Client: The target is ATP synthase subunit delta from Myxococcota: MIPGSLARRYARALLQLADTPIQREIFGRDIASFVRVAATHELGKPSLMDVLDSGAYLVAERRAILQKVLERMSLDATVAKFLLFVFERGRIAGVPQIAGQYAEMSDALSGRVHAKLTSARPLPADAVNKIKAALERATGKTILIESAVDPELIGGVVTQVGSVVYDGSLKTQLGNIRNSLRG

My starting minibinder is: DDLADDLREARRRAARIRSEIAQIRRQLEALERFLRANGLSSRDSPRARIIYEILSIVVDVYEEELEAARQ

How does it sit?

Consultant: Every structure and binding effect here comes from computational prediction, not measurement. The binder has two helices. The second lays Ile50, Ile54, Ile57, Val58 and Val61 along a largely hydrophobic target surface including Leu123, Ile131, Val157 and Tyr166. Binder Tyr62 and Glu65 engage target Arg121, while Gln23 and Gln27 on the first helix hydrogen-bond to target loop backbone. All target residues we discuss are numbered above 100; lower numbers are the binder's.

Client: Is L40V+A48N+E65K beneficial, detrimental or neutral?

Consultant: Detrimental, by prediction, with no reliable placement on the target. Originally, Leu40 touches target Leu181, Ala48 touches Ile177, and Glu65 forms a salt bridge with Arg121. Lysine could turn that attraction into repulsion, though its effect isn't isolated.

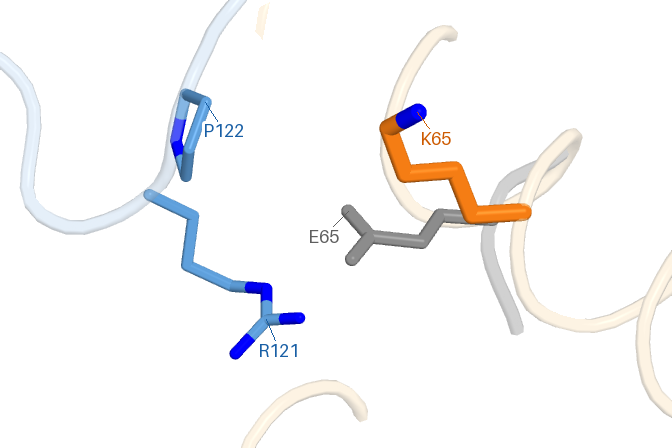
E65K overlaid on the earlier pose near target Arg121 and Pro122, with the old side chain gray, the new one orange and target residues blue. Each close-up shows one of several predicted models, with close polar atoms joined by dashes; only those that persist from model to model count as bonds in the text.

Client: Would I51L+Y62A+E65Q bind any differently from the incumbent, our best design so far?

Consultant: Yes, it is predicted to bind more weakly than the starting design, and its position is uncertain. Ile51 originally meets target Gln173. Alanine removes the Tyr62 ring that rests on Arg121 and the hydrogen bond to its backbone, while glutamine removes the salt bridge's negative charge, plausibly loosening the same site further.

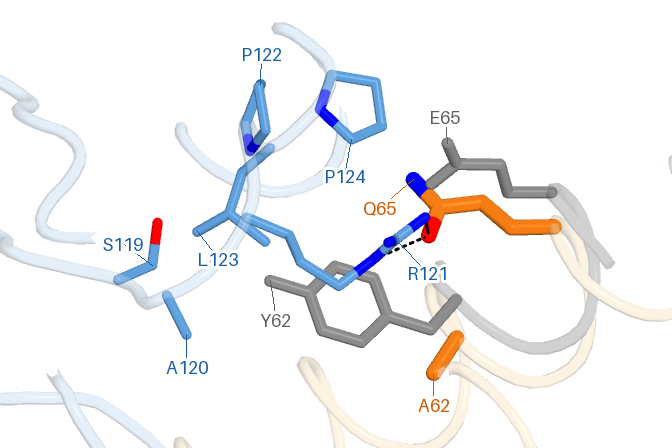
Y62A+E65Q beside target Arg121, Pro122 and Leu123.

Client: Verdict on V61M+E65Q?

Consultant: Predicted detrimental, without a dependable bound structure. Val61 fits against target Leu123 and Pro124, where the longer methionine may crowd, and the charge pairing with Arg121 is again removed.

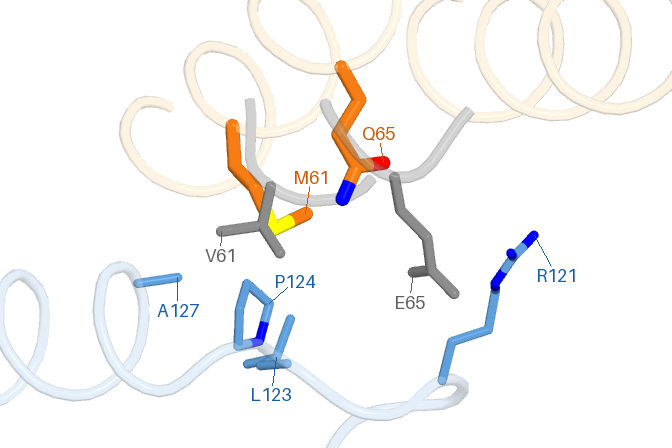
V61M+E65Q beside target Arg121, Leu123 and Pro124.

Client: Which label fits F34L+Y62T+E65H?

Consultant: Detrimental in the prediction, which leaves the new contacts unresolved. Phe34, on the first helix, lies against target Leu174 and Arg178, and leucine offers less surface. Threonine and histidine probably cannot reproduce the hold of Tyr62 and Glu65 on Arg121.

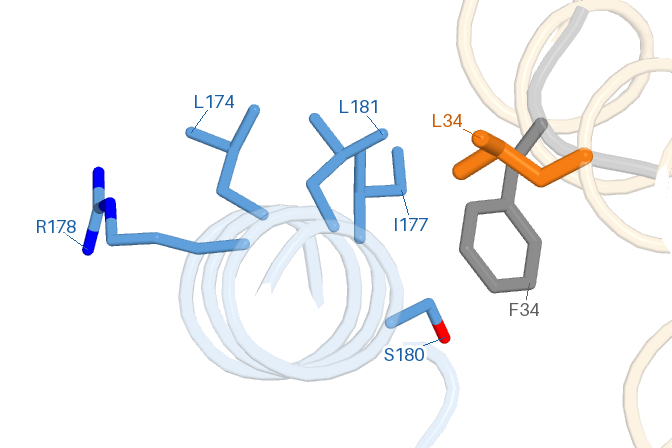
F34L near target Leu174, Ile177 and Arg178.

Client: Would Q27R+E64R change binding?

Consultant: Yes, predicted binding is stronger, so this becomes the incumbent. Gln27 hydrogen-bonds to the backbone of target Gly155 and Gly168; Arg27 bonds to Gly155, Val157 and Asp167 while lying against both glycines. Its long, donor-rich side chain seems suited to exposed backbone carbonyls. Arg64, like the glutamate before it, makes no lasting contact, but the two effects aren't separated.

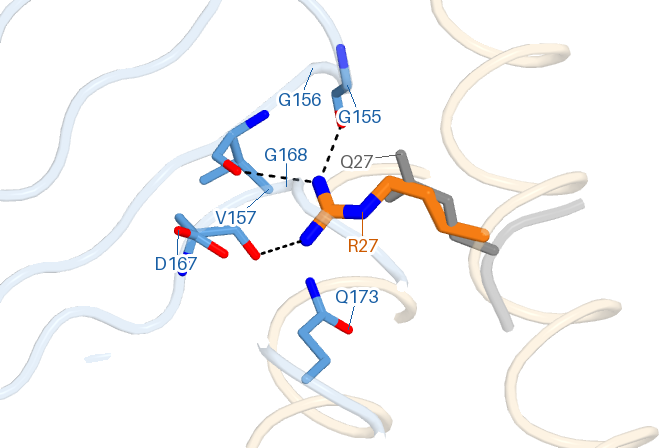
Q27R among target Gly155, Val157, Asp167 and Gly168.

Client: Your verdict on L35M+E53Q+V61I?

Consultant: Strongly detrimental as modelled, with no trustworthy docking. Leu35 has no stable target contact to lose. Glutamine removes the charge that pairs Glu53 with target Arg137, and isoleucine adds bulk where Val61 meets Leu123 and Pro124, possibly too much.

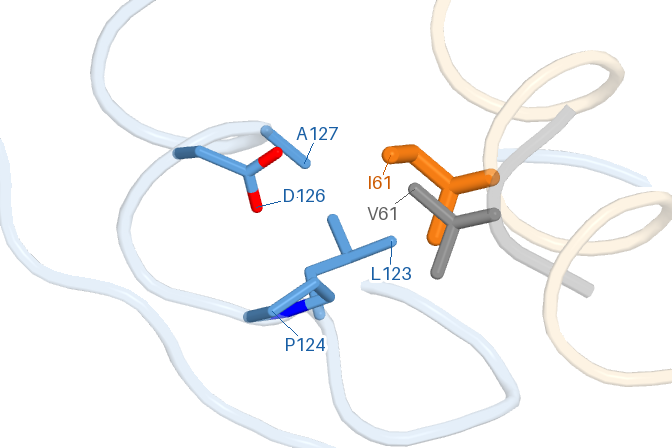
V61I near target Leu123, Pro124 and Ala127.

Client: How would you label R47M+E53T?

Consultant: Neutral by prediction, so the incumbent stays. Met47 keeps arginine's contacts with target Tyr166 and Asn176 and adds Ile177. Thr53 loses the Arg137 salt bridge and only grazes Ala134. That bridge therefore looks dispensable, unless methionine is compensating.

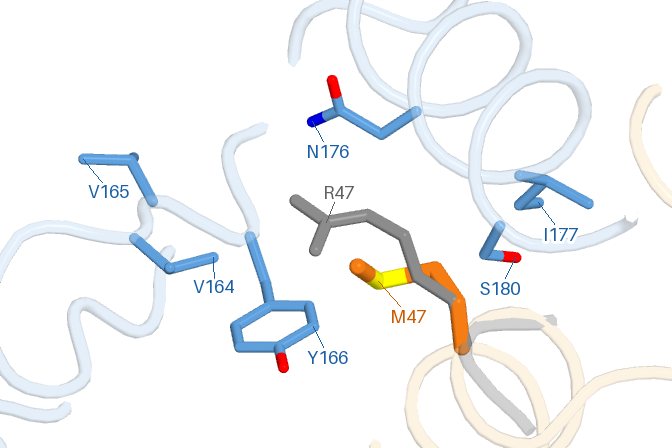
R47M beside target Tyr166, Asn176 and Ile177.

Client: Would E20N+I50T bind differently?

Consultant: Yes, more strongly in the model, and both substitutions carry forward. Asn20 only brushes target Ala120 and Arg121, which Glu20 leans on. Thr50 keeps Ala138 and Tyr166 but gives up Ala134 and Leu135, while Tyr62 gains a hydrogen bond to the Gly156 backbone. Smaller side chains may let the helices settle differently, but the contacts don't clearly explain the gain.

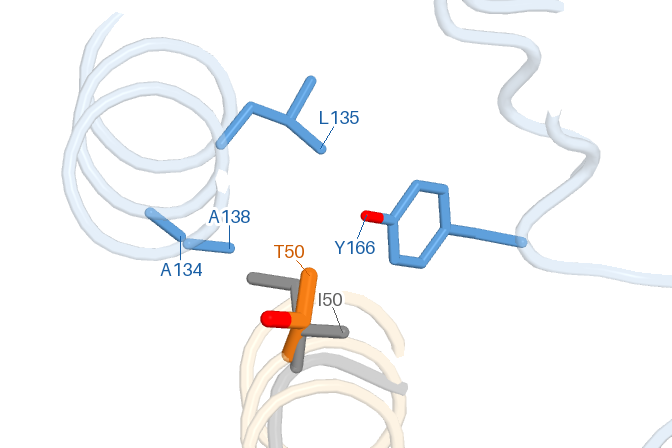
I50T near target Ala134, Leu135, Ala138 and Tyr166.

Client: Verdict on E53D+Y62K+E65M?

Consultant: A large predicted loss, leaving no credible placement. Aspartate shortens the reach toward target Arg137. Beside Arg121, a positive lysine replaces the aromatic ring and methionine replaces the acid, a combination likely to repel it.

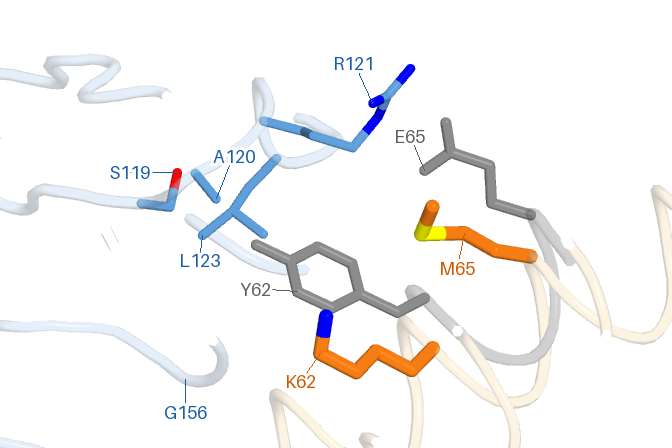
Y62K+E65M around target Ala120, Arg121 and Gly156.

Client: Is L7Q+R47H+A69L beneficial, detrimental or neutral?

Consultant: Computed as beneficial, making it the incumbent. Early in the second helix, His47 retains target Tyr166 but releases Asn176; its ring may suit that aromatic neighbour. Positions 7 and 69 have no persistent target contact before or after. Tyr62 gains Leu123 while losing bonds to the Ala120 and Gly156 backbone, so no single cause stands out.

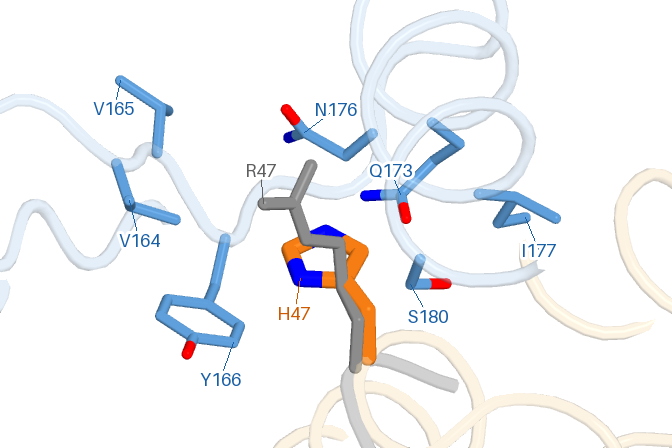
R47H beside target Val165, Tyr166 and Asn176.

Client: Would T50Y+I54Y+I57V alter binding?

Consultant: Yes, it is expected to be far weaker, and the complex is unresolved. In the incumbent, Thr50 meets target Ala138 and Tyr166, Ile54 meets Ile131 and Leu135, and Ile57 meets Ala127, Lys130 and Ile131. Two tyrosines probably overfill this closely fitted face, while valine trims its hydrophobic surface.

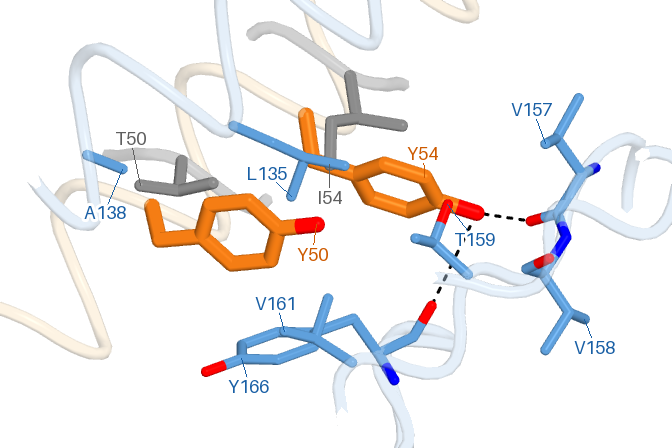
T50Y+I54Y near target Leu135, Ala138, Val157 and Tyr166.

Client: What is the verdict on Q23S+A48V+Y62L?

Consultant: Strongly detrimental, the prediction says. Ser23 loses glutamine's hydrogen bond to target Gly155. Leu62 cannot make tyrosine's hydrogen bond and hardly reaches Arg121, which also loses binder Ile17 and Asn20. New contacts, including Val48 against target Ile177, apparently don't make up for that.

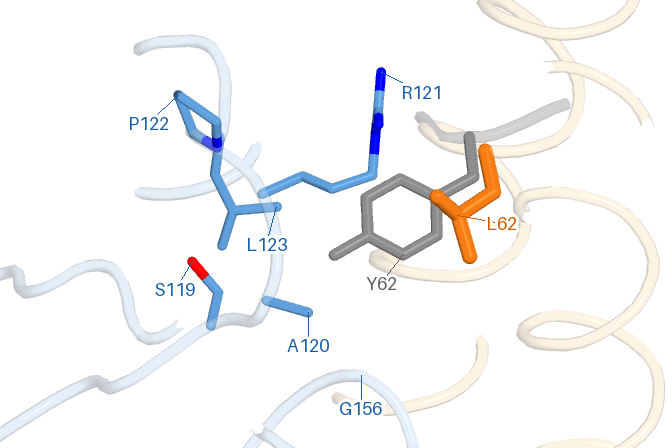
Y62L near target Arg121, Leu123 and Gly156.

Client: Which label goes on R27Y+L55I+I57S?

Consultant: Detrimental by a wide predicted margin, with no settled binding position. Tyrosine may fit poorly where Arg27 follows the target loops and bonds to the Gly168 backbone. Isoleucine changes the branching where Leu55 touches Val157, and serine puts a small polar group where Ile57 covers hydrophobic Ile131.

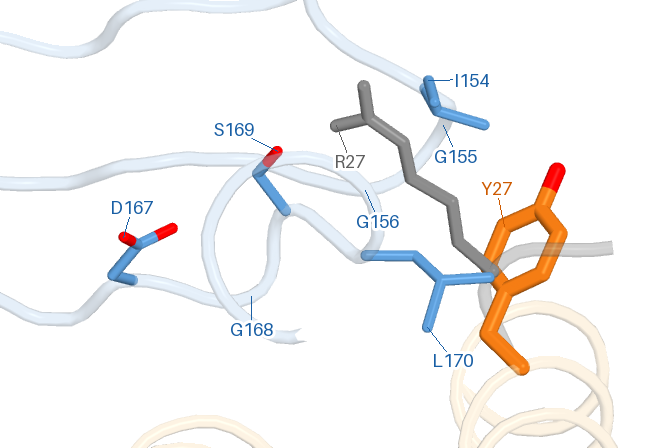
R27Y among target Gly155, Gly168 and Ser169.

Client: Would T50R+V58L+Y62V bind differently from the incumbent?

Consultant: Yes, much more weakly as computed, and its contacts can't be assigned. Arginine adds length and charge by target Ala138 and Tyr166, leucine may crowd the Val58 site on Leu123 and Val157, and valine lacks tyrosine's reach toward Arg121.

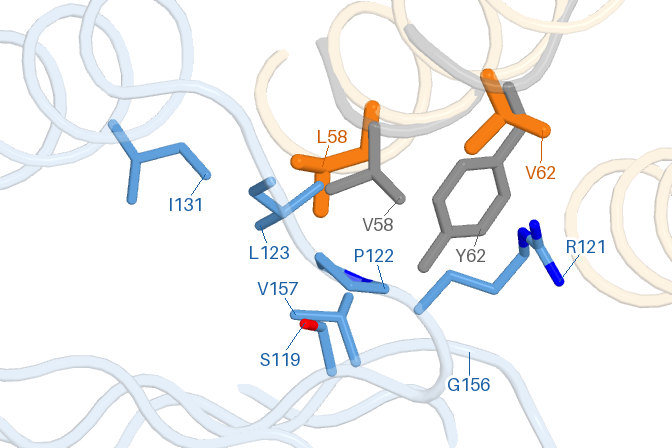
V58L+Y62V overlaid on the earlier pose near target Arg121, Leu123 and Val157.

Client: Verdict on L31A+Y62I?

Consultant: Predicted to be very detrimental, with no convincing bound arrangement. Isoleucine has neither the ring nor the hydroxyl that Tyr62 presents to target Arg121, suggesting hydrophobicity alone is insufficient. Leu31 has no regular target contact, though shrinking it could destabilize the binder itself.

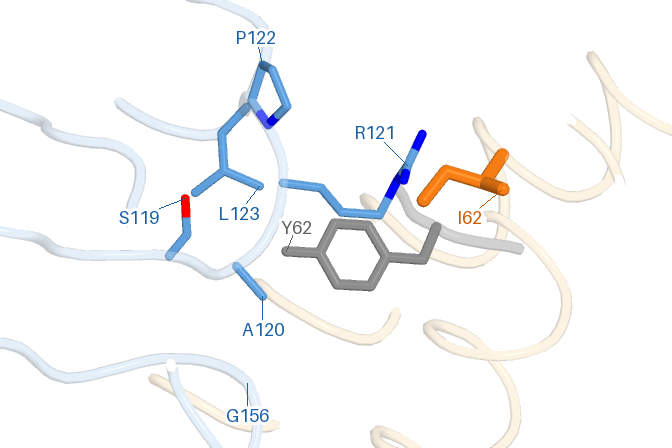
Y62I overlaid on the earlier pose beside target Arg121 and Leu123.

Client: And your label for F34Y+R43P+V61A?

Consultant: Beneficial in the model, so it becomes the incumbent. Ala61 keeps target Pro124 but leaves Leu123. Tyr34 loses phenylalanine's faint touch on Ile177, and loop position 43 stays off the interface. Elsewhere, Arg64 gains a salt bridge with Asp126, Leu55 meets Gly168, and Arg27 shifts its backbone bond from Gly168 to Asp167. Alanine may allow a closer approach, or proline may stiffen the loop; neither is isolated.

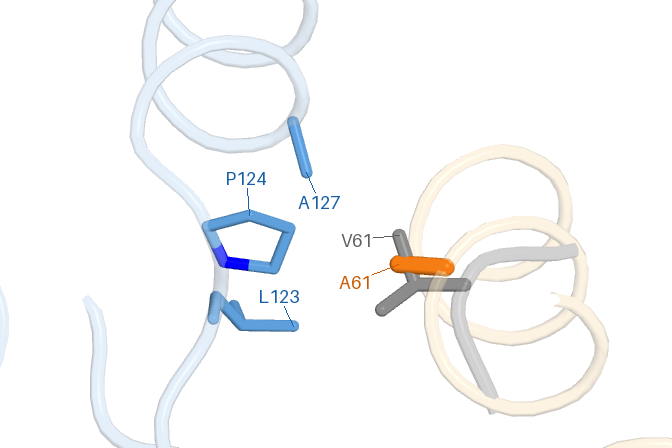
V61A beside target Leu123, Pro124 and Ala127.

Client: Would A4S+P46K make any difference?

Consultant: Essentially none to predicted binding, so neither is kept. Position 4 stays off the target. Lys46 gains a contact with target Ala138 that proline lacks, but alanine offers no charge to pair with.

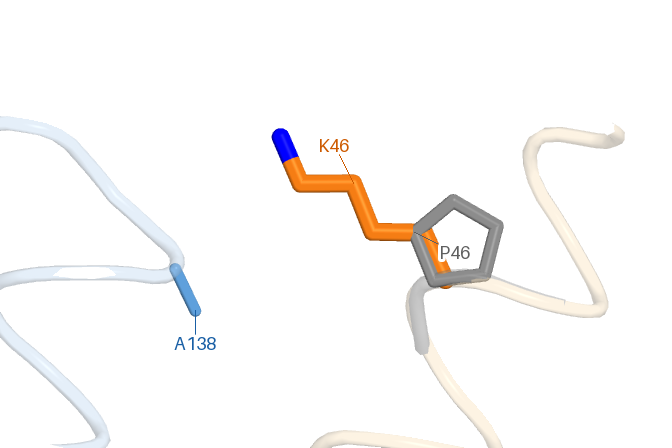
P46K beside target Ala138.

Client: Which design is best overall?

Consultant: The one carrying L7Q+E20N+Q27R+F34Y+R43P+R47H+I50T+V61A+E64R+A69L. Its interface is confidently modelled, and it is predicted to bind far better than the start.

Its sequence is: DDLADDQREARRRAARIRSNIAQIRRRLEALERYLRANGLSSPDSPHARTIYEILSIVVDAYERELEALRQ

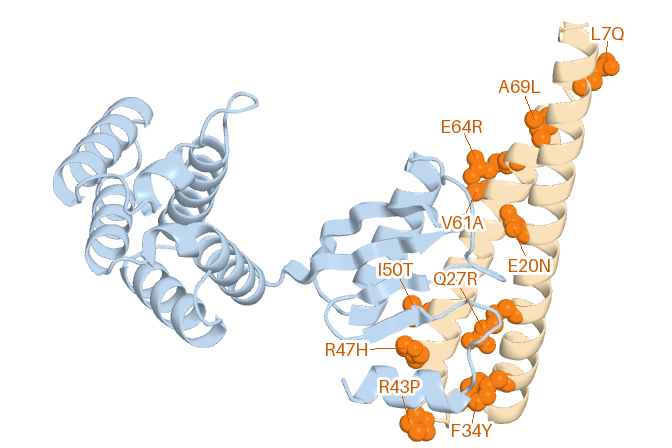
The final complex, with the target pale blue, the binder pale orange and side chains that differ from the start as orange spheres.

Client: What does this target want from a binder?

Consultant: The predictions favor an aliphatic strip of Ile54, Ile57 and Val58 against target Leu123, Ile131, Leu135 and Val157, flanked by small residues at 50 and 61. They favor Tyr62 and acidic Glu65 around target Arg121, and long hydrogen-bond donors, Gln23 and Arg27, for the backbone at Gly155 and Asp167. His47 on Tyr166 and Arg64 paired with Asp126 complete the face, while the Glu53 salt bridge appears negotiable.

They disfavor added bulk at 50, 54, 58 or 61, shrinking Ile57, and most consistently any replacement of Tyr62 or Glu65. Since every variant combines substitutions, these preferences for individual positions remain inferences.